# Reading a nanobody interface on ErpA

ErpA is a bacterial iron-sulfur cluster insertion protein. The site considered here combines exposed strands, their neighbouring loops and the N-terminal tail, and the binder is a 120-residue nanobody.

Target sequence: METETPVLAVTEKAARKIRALAEKEGRPGAALRLRVVAGGCSGFSYELSFADGPEPDDHVIEVEGVRVLVDPRSAPIVRGSTLDFHDALLGGGLKVRNPQAVHECACGESFAI

Starting binder: DVQLVESGGGLVQAGGSLRLSCAASGFTISKNYTYWGRQAPGKGREWVSDILRSGGRTYYASSVKGRFTISRDNAKNTLYLQMNNLKPEDTALYYCVKVGGYYDLNGNVWGQGTQVTVSS

Predicted complex (target, then binder):
Amino acid sequence: METETPVLAVTEKAARKIRALAEKEGRPGAALRLRVVAGGCSGFSYELSFADGPEPDDHVIEVEGVRVLVDPRSAPIVRGSTLDFHDALLGGGLKVRNPQAVHECACGESFAI
Amino acid sequence: DVQLVESGGGLVQAGGSLRLSCAASGFTISKNYTYWGRQAPGKGREWVSDILRSGGRTYYASSVKGRFTISRDNAKNTLYLQMNNLKPEDTALYYCVKVGGYYDLNGNVWGQGTQVTVSS
């Protein structure tokens, strides 16, 4: 049965930040890959990296001229999450808010479900 | 009923050009993320080029940048790949891909592909 919950929502603030980071790293136009990995203080964490384009069976989210890639193994784990950018002095940066997470570290880099 | 049909492949000498077409049916190509990929003999599938839904931005794999140009004709619901200065290493089955929406459990839809063979 198909679900109506999107794999990942990406805010306009996050998209603008992703584009700026790619340019700063000398990779203008690069896509951002979000991968869930085992680890961190709560059992899972997010890995963010740049990629030139999708790999087979990637989910692709296009927002404000930016591509965000989610591999098929990570997709069910992050389903319903929002990728946002917080410009706070403390704890700022690209953040994933996952409604499936029971616990998150304060930095938002690890979680448990 | 979602379908992608590629055409325009063939045999061409190195340095030559080909234009591939991908006719889409069952969905609106400008409202869905679509891209060209290829699979060389004995190798895995690789992404080649994409065009954003707005049509304002295009991206290319480093191996084809400057030689290939992706475009889209929304009125014909068709994606194109203009391939110039072809090299033997461009020999592959070229296919287009519609990336599945948030609600699509089966993921992406793939065309059958069109063969491009570049002789030296």

Every structure and outcome below is a computed prediction, not a measurement. Numbering runs sequentially along each chain rather than following an antibody scheme. All mutations are in the binder, and each variant is built on and compared with the best design so far, the current lead.

## The CDR2 and CDR3 loops

The model says histidine in place of Tyr59, with valine in place of Tyr102, greatly strengthens the starting interface. Position 59 still touches target Gly29 and Arg67, but its hydrogen bond moves from the target's Gly65 backbone to that of Gly29. Val102 stays against target Pro6 and Ile61, trading hydrogen bonds with Leu8 and Arg79 for a backbone pairing with Val7. Both mutations carry forward.

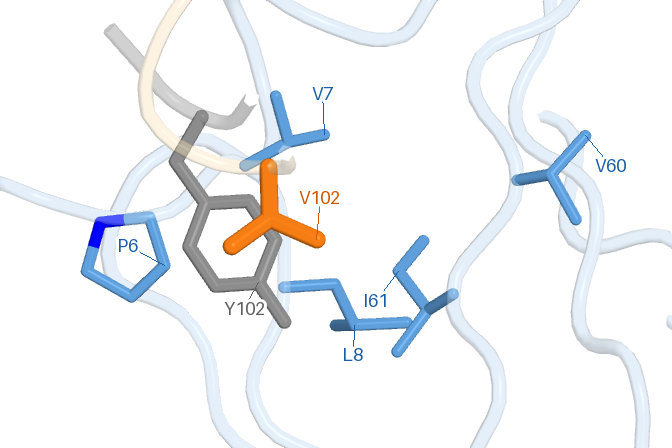
Valine (orange) in place of Tyr102 (gray), beside target Pro6, Val7 and Ile61 (blue). Throughout, dashed lines are the polar contacts of just the one model drawn; a bond that most other predictions lack is treated as absent in the text.

By the model's reckoning, tyrosine in place of Val102 binds about as well as the current lead. It touches target Pro6 and Ile61 without the Val7 pairing. Valine stays, but the tie points to His59 as the source of the earlier gain.

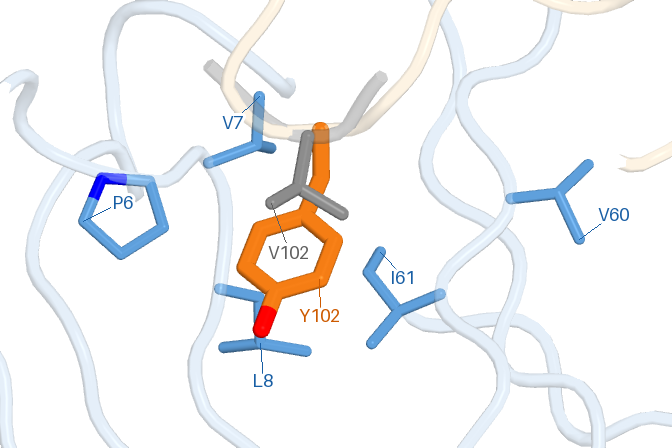
Tyrosine in place of Val102, beside target Pro6 and Ile61.

With tyrosine in place of Leu52, the predicted interface is worse than the lead's. Leucine lies against target Glu62, Gly65 and Arg67. Tyrosine adds a hydrogen bond to the Gly65 backbone but gives up Arg67, and binder Val102 loses target Ile61.

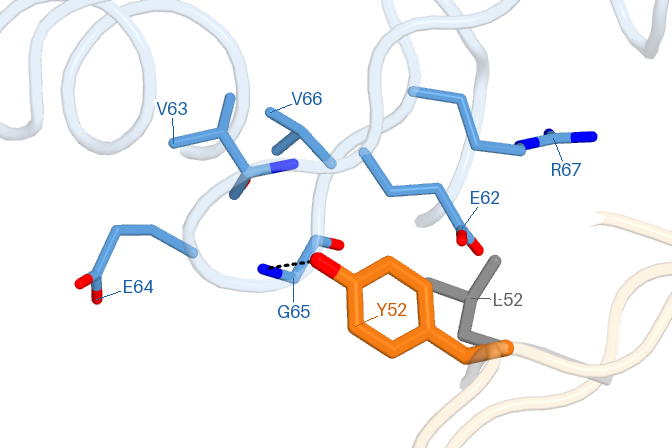
Tyrosine in place of Leu52, beside target Glu62, Gly65 and Arg67.

Modelling places lysine in place of Asp50, asparagine in place of Arg53 and alanine in place of Val99, taken together, far below the lead. No reliable pose emerges. The mutations remove salt bridges to target Arg67 and Glu62 and shrink the side chain against target Val60, any of which could matter.

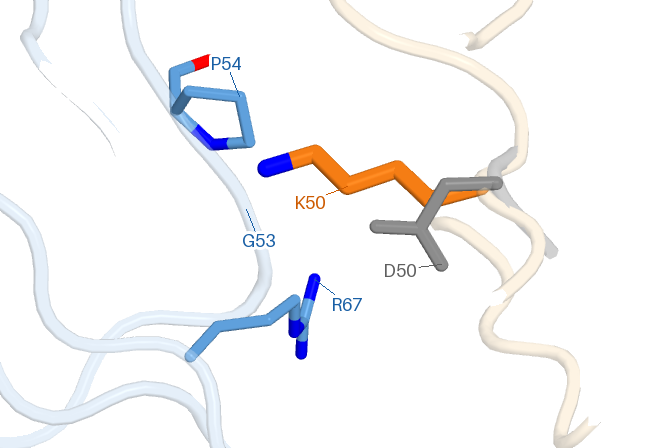
Lysine in place of Asp50, overlaid on the lead's pose near target Pro54 and Arg67.

Phenylalanine in place of Leu52, with lysine in place of Arg53, produces looser predicted binding. The ring adds contact with target Val66. Lysine, though still positive, loses arginine's salt bridge and a hydrogen bond to target Glu62, and binder His59 loses its bond to target Gly29.

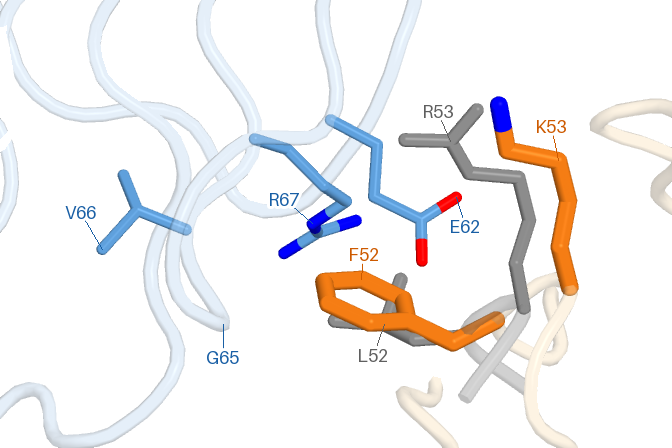
Phenylalanine in place of Leu52 and lysine in place of Arg53, beside target Glu62 and Val66.

With methionine in place of Val102, binding is expected to stay about level. Contact with target Ile61 goes, while Pro6 contact and the Val7 backbone pairing survive, suggesting some freedom of side chain in this lead. Valine stays.

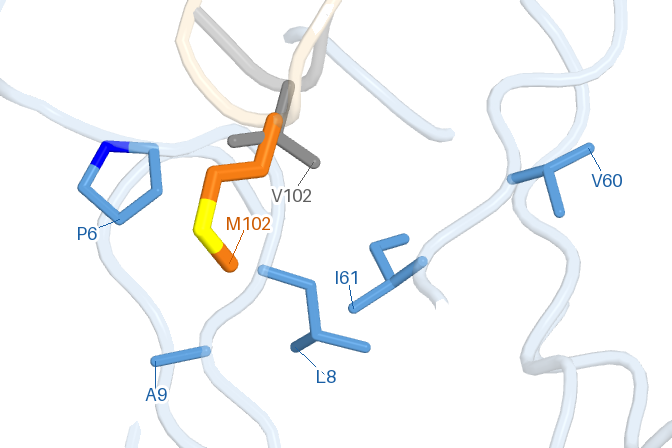
Methionine in place of Val102, beside target Pro6 and Ile61.

## Around target Val60 and Arg67

The model says tryptophan in place of Tyr33, with tyrosine in place of Asp50, greatly weakens the interface, and it cannot place the binder reliably. In the lead, Tyr33 rests on target Pro54, Val60 and Arg67, while Asp50 pairs with that arginine's charge. Crowding or the lost charge could be responsible.

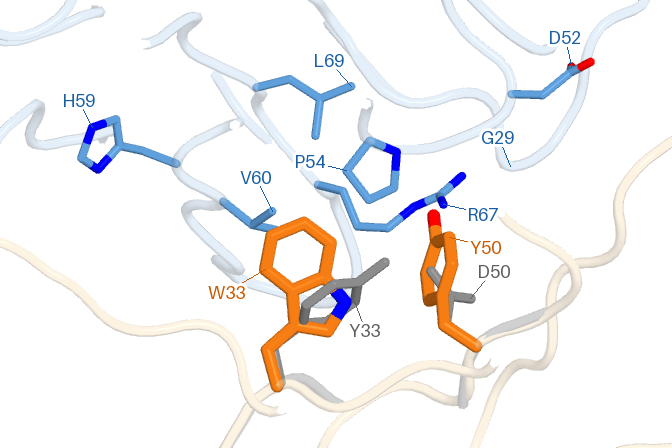
Tryptophan in place of Tyr33 and tyrosine in place of Asp50, overlaid on the lead's pose near target Pro54, Val60 and Arg67.

By the model's reckoning, phenylalanine in place of Leu52, now alone, makes a weaker binder. It keeps leucine's partners and adds target Val66, but binder Tyr33 loses target Pro54. Both rings tried here fare worse, so this spot may suit a smaller, branched hydrophobic side chain.

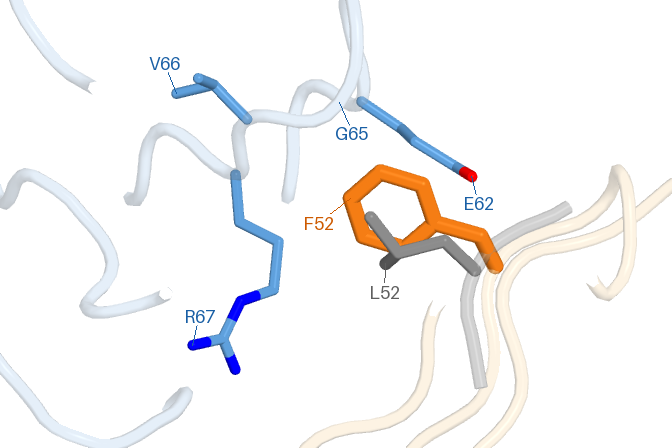
Phenylalanine in place of Leu52, beside target Glu62, Val66 and Arg67.

For serine in place of Tyr33, the predicted interface is far worse, with no dependable pose. Serine keeps a hydroxyl but probably cannot cover target Pro54, Val60 and Arg67 as a broad aromatic ring does.

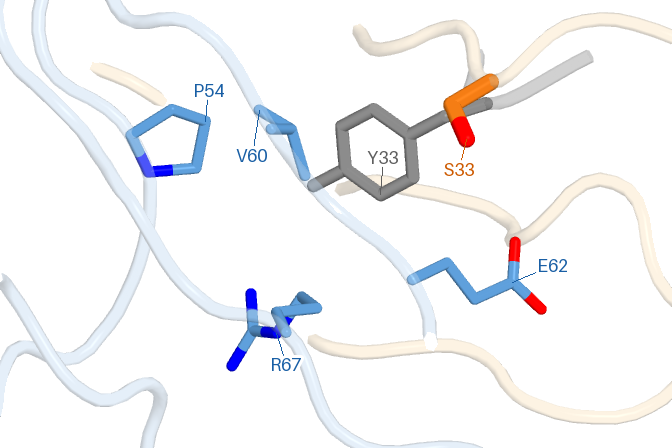
Serine in place of Tyr33, with target Pro54, Val60 and Arg67.

A variant with phenylalanine in place of Tyr33, aspartate in place of Leu52 and leucine in place of Tyr103 ranks below the lead in the prediction. Phe33 trades target Pro54 for Glu62, and Asp52 brings a like charge close to that glutamate. Leu103 keeps target Glu4 but loses Thr5 and Pro6, and binder Val102 lets go of target Val7 and Ile61. The effects cannot be separated.

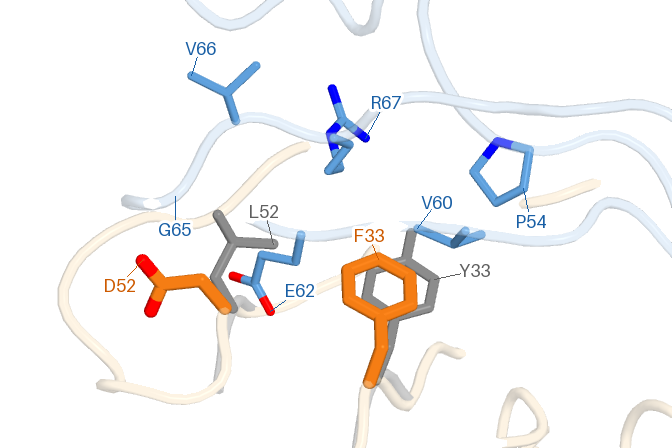
Phenylalanine in place of Tyr33 and aspartate in place of Leu52, beside target Val60, Glu62 and Arg67.

## CDR3 and the target's strand edge

Tyrosine in place of Val99, with threonine in place of Tyr103, produces much looser predicted binding. Tyr99 keeps target Val60, bonds to its backbone and reaches target His59, but Thr103 loses target Thr5 and Pro6. Elsewhere, binder Tyr33 leaves target Arg67, and hydrogen bonds to the target's Glu62 and Gly29 backbones disappear.

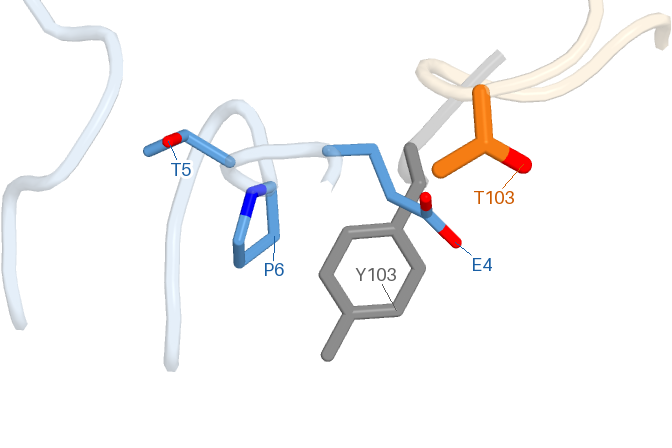
Threonine in place of Tyr103, beside target Glu4, Thr5 and Pro6.

With asparagine in place of Val99, binding is expected to increase. Valine only touches target Val60, whereas asparagine also hydrogen bonds to the backbones of target Asp58 and Val60. Its compact amide plausibly satisfies exposed backbone groups without crowding them. This becomes the current lead.

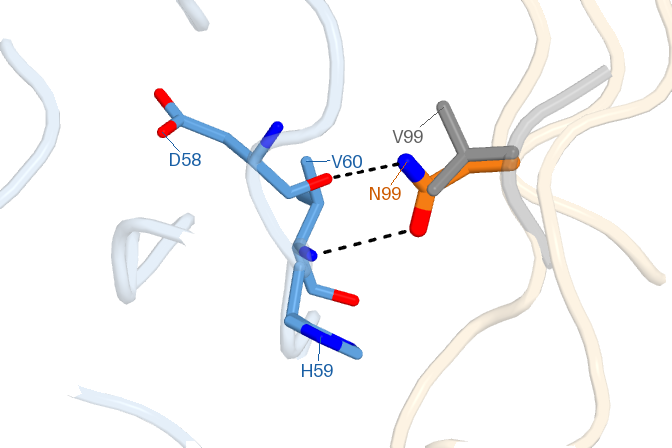
Asparagine in place of Val99, beside target Asp58 and Val60.

The model says valine in place of Arg53, with histidine in place of Asp104, leaves the interface about as strong. Val53 holds target Glu62 only through its own backbone, while His104 settles against target His59, which aspartate merely grazed. Either the salt bridge is dispensable here or the changes offset each other. Neither is kept.

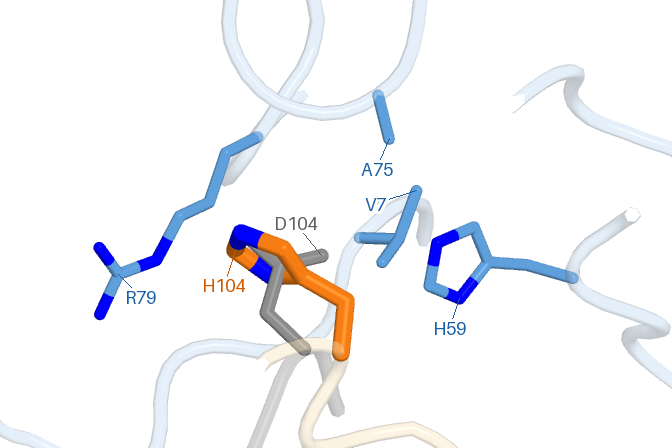
Histidine in place of Asp104, beside target His59 and Arg79.

By the model's reckoning, lysine in place of Ser54, valine in place of Asn99 and proline in place of Gly100 together make a stronger binder. The mutated residues' contacts do not explain it: position 54 still only brushes target Glu62, position 100 has no steady partner, and Val99 forfeits asparagine's hydrogen bonds.

Further along CDR3, however, Val102 gains packing against target Val7, and binder Tyr103 and Leu105 pair their backbones with target Thr3 and Met1. Proline may stiffen the loop into a suitable shape, though no variant isolates it. All three mutations carry forward.

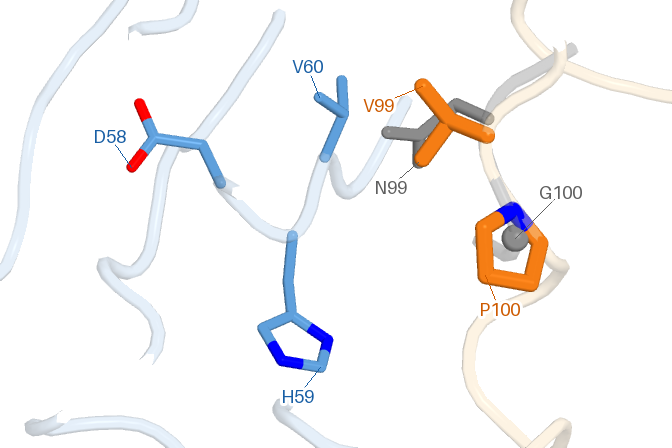
Valine in place of Asn99 and proline in place of Gly100, near target Asp58, His59 and Val60.

## The target's N-terminal tail

With tyrosine in place of Val102 in this lead, the predicted interface is far worse. Tyrosine retains target Pro6 and Ile61 but loses Val7 and Arg79, and the backbone pairings with target Thr3 and Met1 vanish. The same mutation was neutral earlier, perhaps because that lead had no such extended pairing to lose.

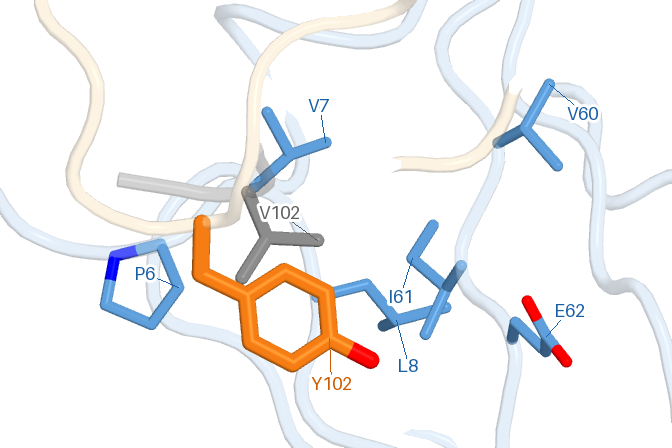
Tyrosine in place of Val102, beside target Pro6, Val7 and Ile61.

Modelling puts tryptophan in place of Leu105 below the lead. Leucine lies against target Met1 and Thr3 and pairs with the Met1 backbone. Tryptophan instead bonds to the target's Thr5 backbone and touches its Val7, His59, Ala75 and Arg79, while binder Val102 loses its packing there with Val7. The new contacts apparently do not repay releasing the tail's tip.

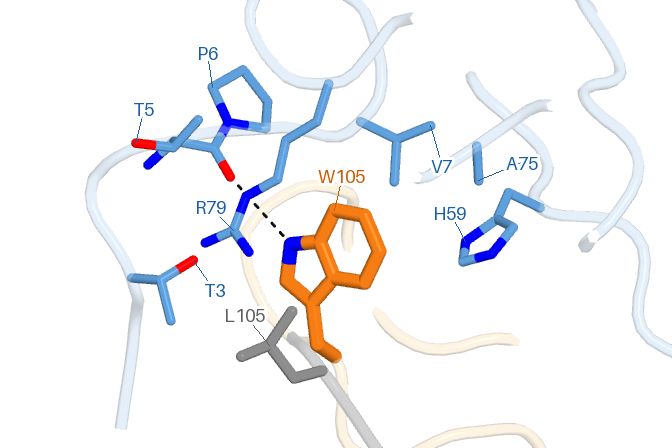
Tryptophan in place of Leu105, among target Thr5, Val7, His59 and Arg79.

Phenylalanine in place of Tyr33, tyrosine in place of Val102 and aspartate in place of Asn106 together produce looser predicted binding. Phe33 loses target Pro54, Tyr102 keeps only target Ile61 and the Val7 backbone pairing, and Asp106 lacks asparagine's faint touch on target Met1. The pairings with target Thr3 and Met1 are lost, as with Tyr102 alone.

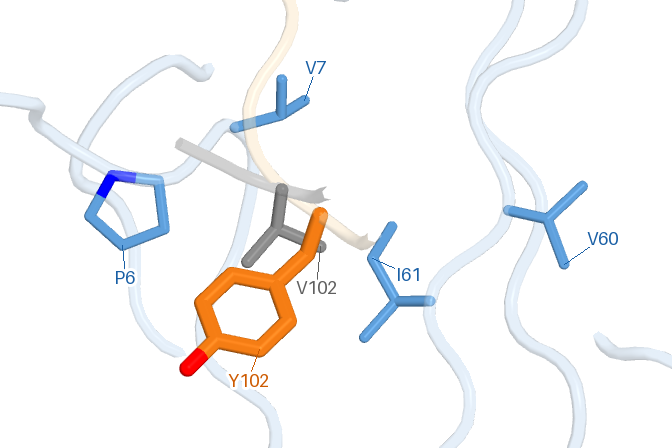
Tyrosine in place of Val102, near target Val7 and Ile61.

## What ErpA wants from a binder

The best design overall differs from the start by Lys54, His59, Pro100 and Val102. It is predicted to bind far better, with a confidently modelled interface.

Final binder: DVQLVESGGGLVQAGGSLRLSCAASGFTISKNYTYWGRQAPGKGREWVSDILRKGGRTHYASSVKGRFTISRDNAKNTLYLQMNNLKPEDTALYYCVKVPGVYDLNGNVWGQGTQVTVSS

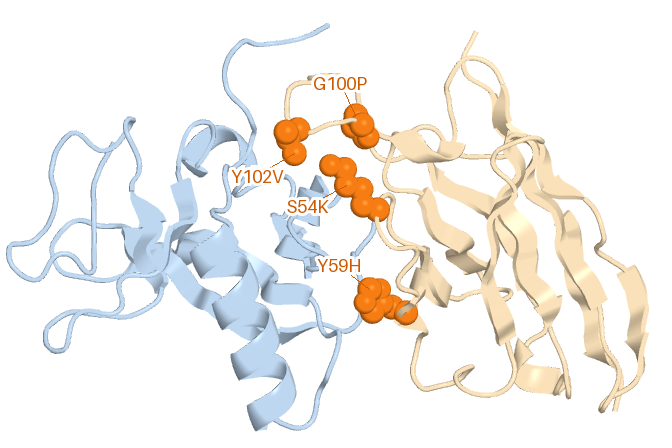
The whole final complex, with ErpA pale blue, the binder pale orange and side chains that differ from the start as orange spheres.

Around target Arg67, the predictions favor a binder with tyrosine at 33, a salt-bridging aspartate at 50, leucine at 52 and histidine at 59, although Asp50 is only ever changed alongside other residues. Binder Arg53 pairs with target Glu62 but may be replaceable. Binder Tyr35, Arg45, Trp47 and Trp110 cover the target loop from Asp52 to Pro56 and remain untested.

In CDR3, they favor backbone pairing along the target's tail, with a compact valine at 102, tyrosine at 103 and leucine at 105. Position 99 suits a modest side chain against target Val60: asparagine wins as a single mutation, while valine serves alongside Lys54 and Pro100.

The predictions argue against a tiny side chain at 33, aromatic rings at 52, tryptophan at 105 and, once the tail is paired, tyrosine at 102. Combinations that remove the acid at 50, add one at 52 or replace Tyr103 also fare poorly. Extra contacts from a larger side chain are no sure gain, since they often come with losses elsewhere in the interface.